# Nanobody mutations at a proline-rich site on RsmD

The most distinctive residue of this site was a proline, the first of three in a row in a loop of the target, ribosomal RNA small subunit methyltransferase D (RsmD) from Lentisphaerota. The structures and changes in binding described here were all computed, and none was measured.

Target sequence (possibly a single domain): MEILGGLAKGIPLKVPSGLTVRPTGVRSRRALFDMLGDLRGRSVMDLFAGSGALGLEAASRGAVRADFVEMSPAALSVIRSNLAKVEKFCPDCRFSVIAGKAPECFRQLAVRMPPPDLIFADPPYAESAELLSALLENEAFLGWAVPSTLIWELPDTRPSLKVFPKEWKLCAVRELGASRFLFVRRV

Starting nanobody: EVQLVESGGGLVQAGGSLRLSCAASGFTVSSGTTTWYRQAPGKEREWVAAIRIGGTTAYADSVKGRFTISRDNSKNTVYLQMNSLKPEDTAVYYCNVWPILASGRAREYWGQGTQVTVSS

Numbering is sequential along each chain, without an antibody scheme. That proline, target P114, sat against nanobody T35, Y37 and W47. W47 also hydrogen-bonded to the target backbone at A110 and M113. Nanobody R52, R105 and E108 formed salt bridges with target D117, D92 and R94, respectively.

Each mutant was compared with the template, meaning the best design up to that point.

## T35→E

The predicted effect of T35→E was strongly negative. This CDR1 threonine had rested against target P114, and the mutant could not be placed reliably. A charged carboxylate was probably a poor partner for the nonpolar proline ring. The template stayed.

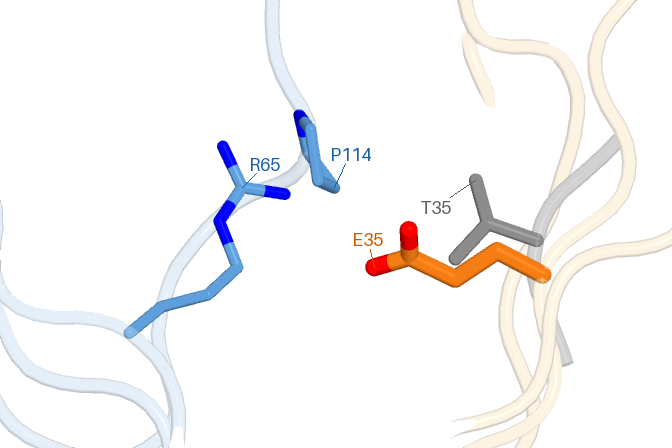
T35→E near target R65 and P114, with the old side chain gray, the new one orange and target residues blue. Only one of the repeated predictions is pictured each time, with dashes for its possible hydrogen bonds; some don't hold up in repeat predictions, and the text doesn't count them.

## I100→L

I100→L, in CDR3, ranked worse and was dropped. Both side chains lay against target R40, so the contacts did not explain the difference, though isoleucine's branching may have suited the loop better.

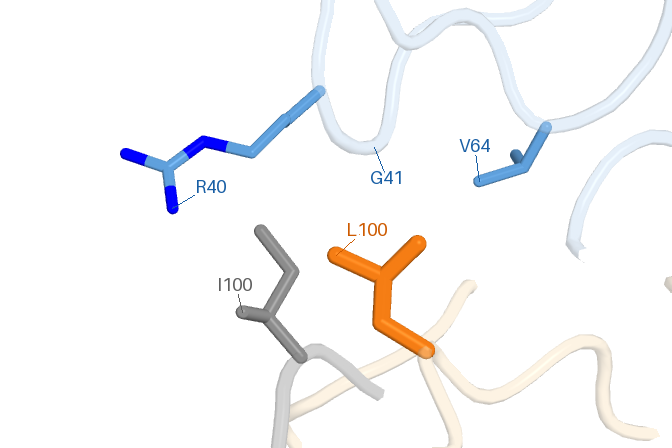
I100→L with target R40, G41 and V64.

## A58→V

Predicted affinity was essentially unchanged with A58→V. In CDR2, alanine had touched target P115 and P147, whereas valine met only P147. The extra nonpolar bulk brought no evident benefit, and alanine remained.

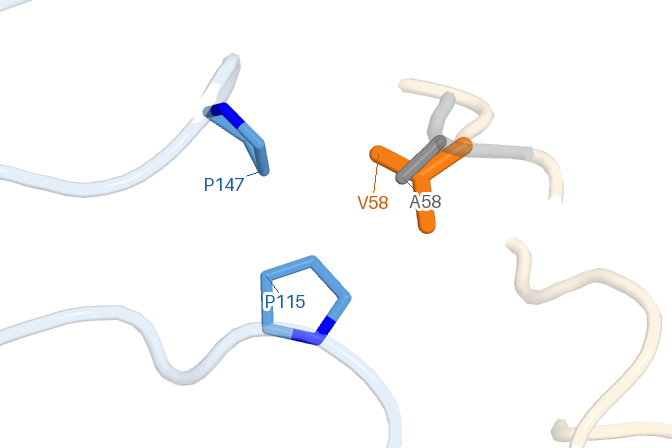
A58→V with target P115 and P147.

## R107→F

R107→F was inferior by the score and was not kept. The CDR3 arginine had only grazed target D92, and phenylalanine found no lasting partner, although nanobody I100 gained contact with target G41. Losing a positive charge near the aspartate may have been the cost.

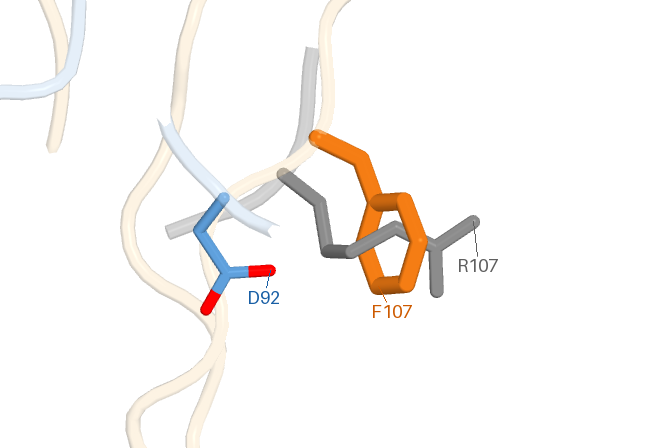
R107→F with target D92.

## A58→V and E108→W

Together, A58→V and E108→W ranked much worse and were discarded. No dependable complex emerged. Since A58→V alone had been neutral, the likely cause was the tryptophan, which could not replace the salt bridge from CDR3's E108 to target R94.

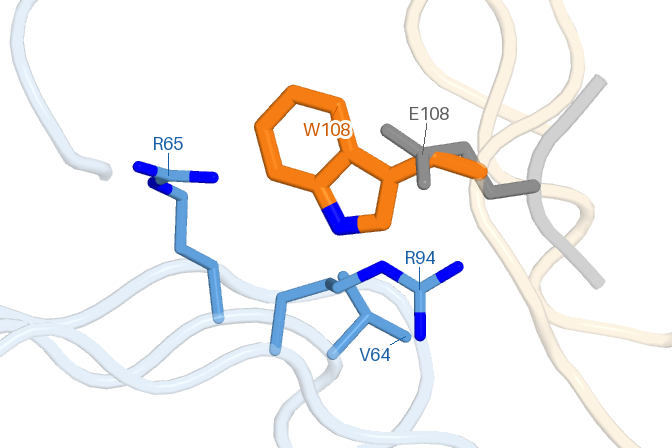
E108→W laid onto the earlier pose, with target V64, R65 and R94.

## G104→D

G104→D was expected to reduce affinity sharply, so glycine stayed. This CDR3 residue had brushed target R40. An aspartate there might seem an attractive partner for the arginine, but the mutant's placement was uncertain. The loop may have needed glycine's small size or backbone freedom.

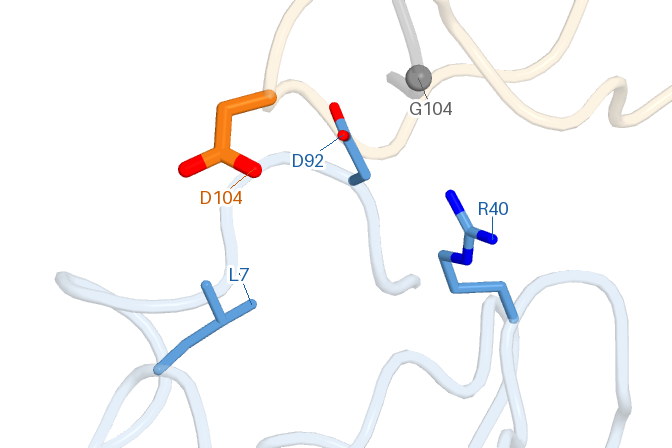
G104→D laid onto the earlier pose, with target L7, R40 and D92.

## G104→L and R107→G

Predicted affinity was far lower for G104→L with R107→G, and neither was kept. The original residues had lightly touched target R40 and D92, respectively, and the mutant had no trustworthy pose. This fitted a need for glycine at nanobody position 104, but the two effects could not be separated.

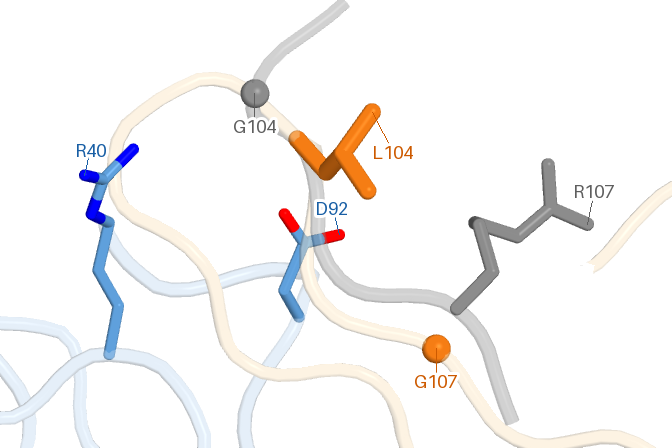
G104→L and R107→G laid onto the earlier pose, with target R40 and D92.

## E108→P

E108→P ranked far below the template, which was retained. Proline removed the charge that paired with target R94, and the model could not position the nanobody with confidence. Its ring may also have strained the CDR3 backbone.

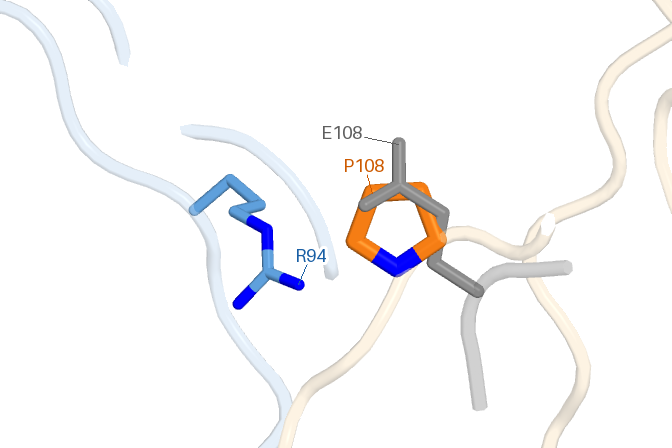
E108→P laid onto the earlier pose, with target R94.

## V29→I and I53→R

The predicted effect of V29→I with I53→R was positive, and this mutant became the template. Position 29, in CDR1, had no consistent target contact before or after. In CDR2, I53 had also lacked one, while R53 just reached target R40. Meanwhile, nanobody A106 lost its backbone hydrogen bond to target D92. These changes did not account for the gain, and neither mutation could be credited alone.

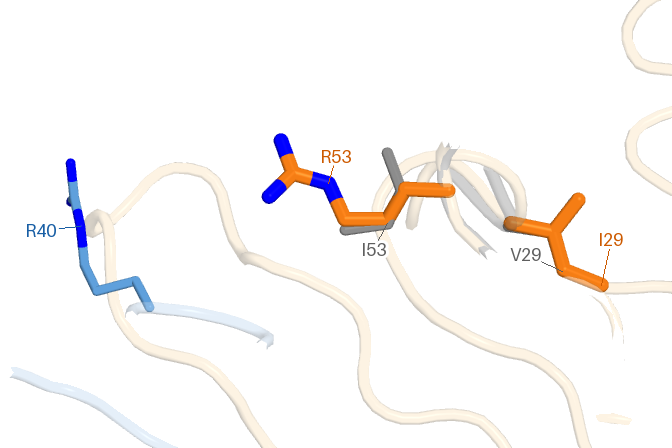
I53→R and V29→I with target R40.

## R52→I

R52→I was far inferior by the score and was rejected. The CDR2 arginine had paired with target D117 and hydrogen-bonded to the backbone of P115, P116 and P147. Isoleucine kept only the packing against P147. Nanobody W47 and R105 also lost packing with target V111 and D92, respectively, while nanobody R107 gained a salt bridge to D92.

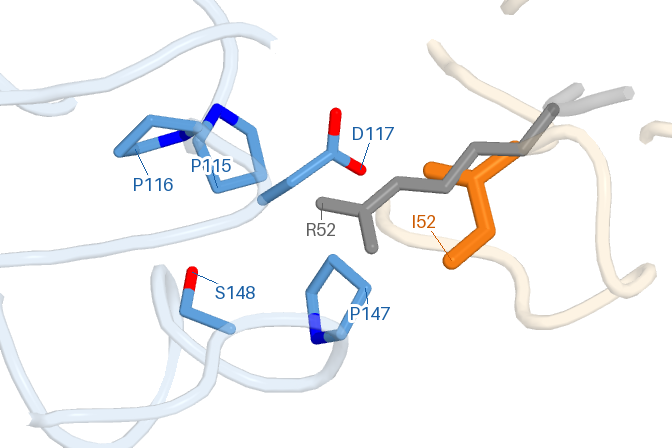
R52→I with target P115, P116, D117, P147 and S148.

## R52→P

R52→P ranked about level with the template and was not adopted. Proline gave up the same interactions as isoleucine, likewise keeping target P147, while nanobody T56 gained contact with target V146. The loss of arginine's polar bonds therefore could not by itself explain the isoleucine result. Proline may have compensated by reshaping CDR2.

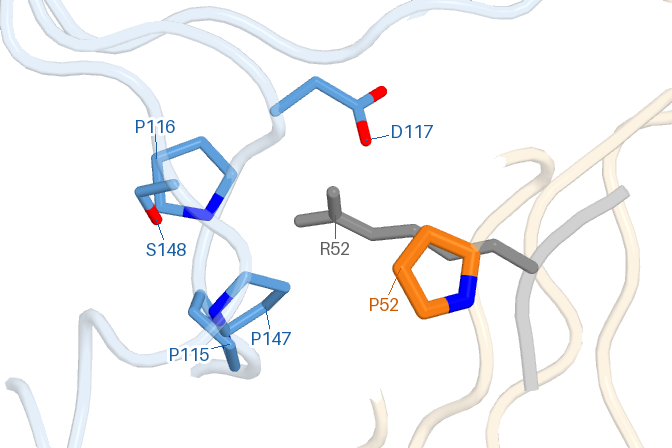
R52→P with target P115, P116, D117, P147 and S148.

## R107→Y and E108→Y

The pair R107→Y and E108→Y was expected to reduce affinity greatly, and the template stood. Uncharged rings replaced the side chains facing target D92 and R94, and no reliable binding mode was found. Losing the bridge to R94 was a plausible cause, though this mutant did not isolate it.

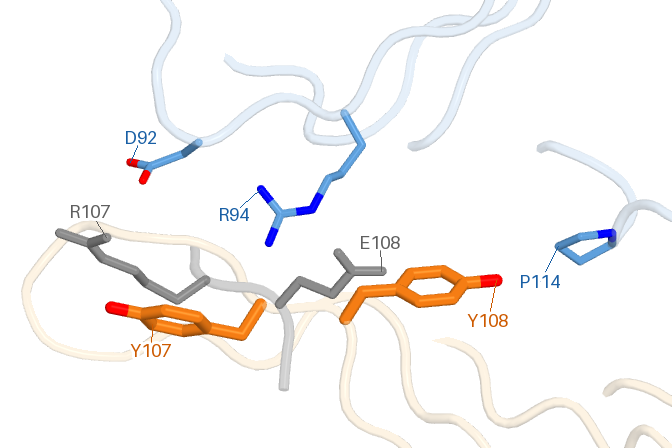
R107→Y and E108→Y with target D92, R94 and P114.

## A106→R

With A106→R, predicted affinity was much lower, so alanine stayed. This CDR3 residue had skimmed target V64 and D92. Arginine could in principle pair with the aspartate, but the mutant had no convincing placement, perhaps because the long side chain did not fit.

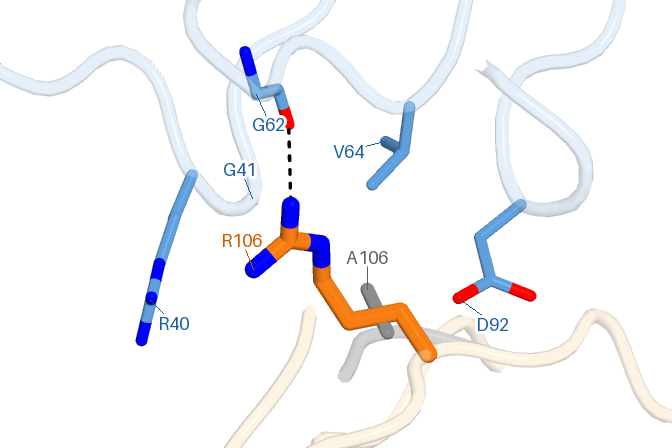
A106→R with target R40, G41, G62, V64 and D92.

## A58→S

A58→S was superior by the score and became the template. Serine kept alanine's contact with target P115 but not with P147. Nanobody R52 also lost its hydrogen bonds to the target backbone at P116 and P147, and its packing against D117. A small polar group may have suited this spot, but the contacts left the gain unexplained.

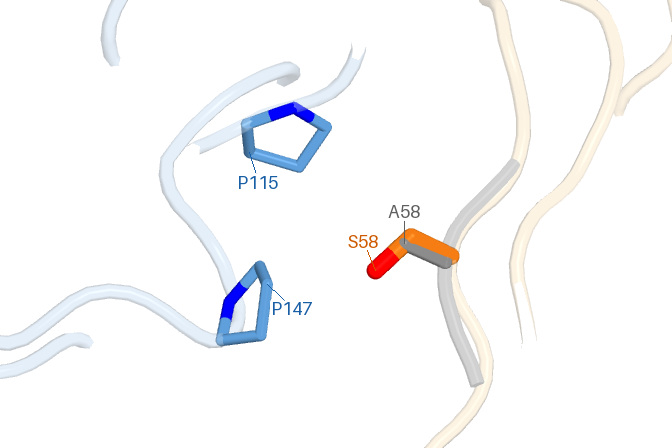
A58→S with target P115 and P147.

## E108→Y

On its own, E108→Y had a strongly negative predicted effect and was dropped. Tyrosine could not form the salt bridge to target R94, and the pose was again uncertain. Every replacement tried here had removed the negative charge, suggesting that it mattered.

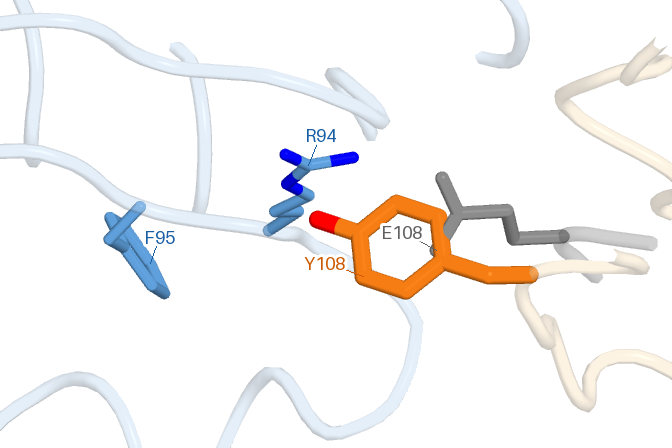
E108→Y laid onto the earlier pose, with target R94 and F95.

## S58→A and L101→D

S58→A with L101→D ranked worse, and the template was unchanged. Alanine touched target P115 as serine had, and nanobody R52 recovered the contacts it had lost. CDR3 position 101 had no stable target partner either way, while nanobody G104 lost a backbone hydrogen bond to target R40. Undoing the favorable serine probably contributed, and the aspartate's share was unclear.

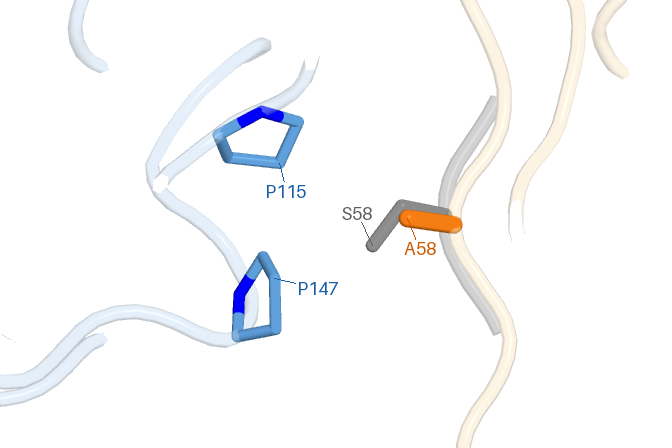
S58→A with target P115 and P147.

## W98→I

W98→I was expected to enhance affinity and was carried forward. The CDR3 tryptophan had lain against target V64 and R94, whereas isoleucine touched only V64. Nanobody E108 now packed against R94, and nanobody A106 packed against target D92 and regained its backbone hydrogen bond to it. Nanobody G104 lost its bond to target R40. The smaller side chain may have let CDR3 settle closer to D92 and R94.

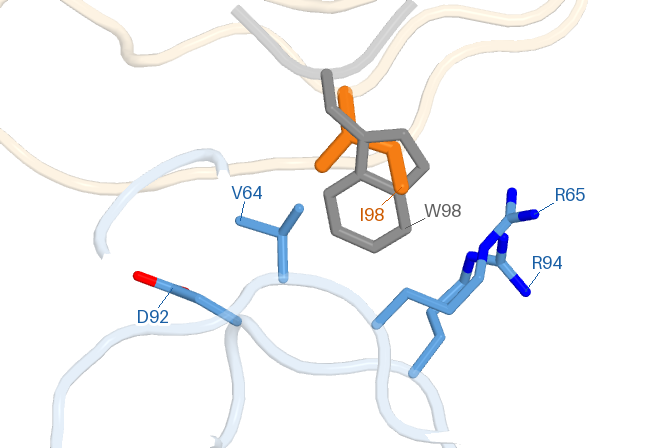
W98→I with target V64, R65, D92 and R94.

## The resulting design

The best design overall carried V29→I, I53→R, A58→S and W98→I. It ranked far better than the start, with a confidently predicted interface.

Final nanobody: EVQLVESGGGLVQAGGSLRLSCAASGFTISSGTTTWYRQAPGKEREWVAAIRRGGTTSYADSVKGRFTISRDNSKNTVYLQMNSLKPEDTAVYYCNVIPILASGRAREYWGQGTQVTVSS

In this model, nanobody R53 hydrogen-bonded to the backbone of target R40, and framework E44 formed a salt bridge with target R112.

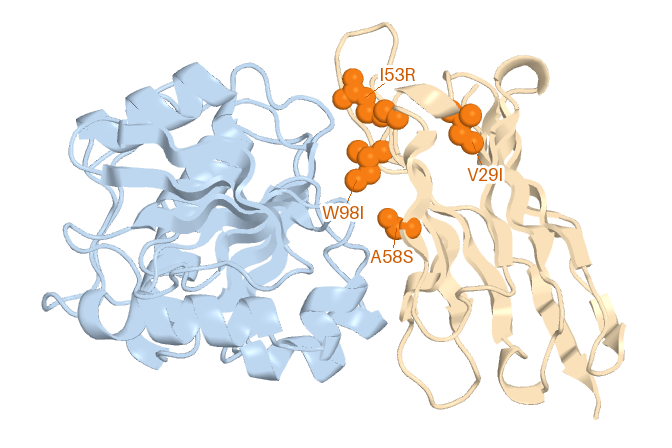
The final complex, with the target pale blue, the nanobody pale orange and the side chains that differ from the start as orange spheres.

## What this target wants from a binder

The predictions favored uncharged packing around target P114, supplied by nanobody T35, Y37 and W47. Glutamate at position 35 was strongly disfavored. Y37 and W47 were never mutated, so their importance was inferred from contacts alone.

In CDR3, the models favored an acidic residue at 108 facing target R94, while R105, also never mutated, paired with target D92. They preferred isoleucine to tryptophan at 98, against target V64, and to leucine at 100. Nanobody G104, A106 and R107 were best left alone despite their light contacts, and adding charge at 104 or 106 fared especially poorly.

In CDR2, the predictions favored a small serine at 58 beside target P115, and arginine at 53 in combination with I29 in CDR1. Position 52 accepted arginine, which paired with target D117, or proline, while isoleucine was the substitution to avoid.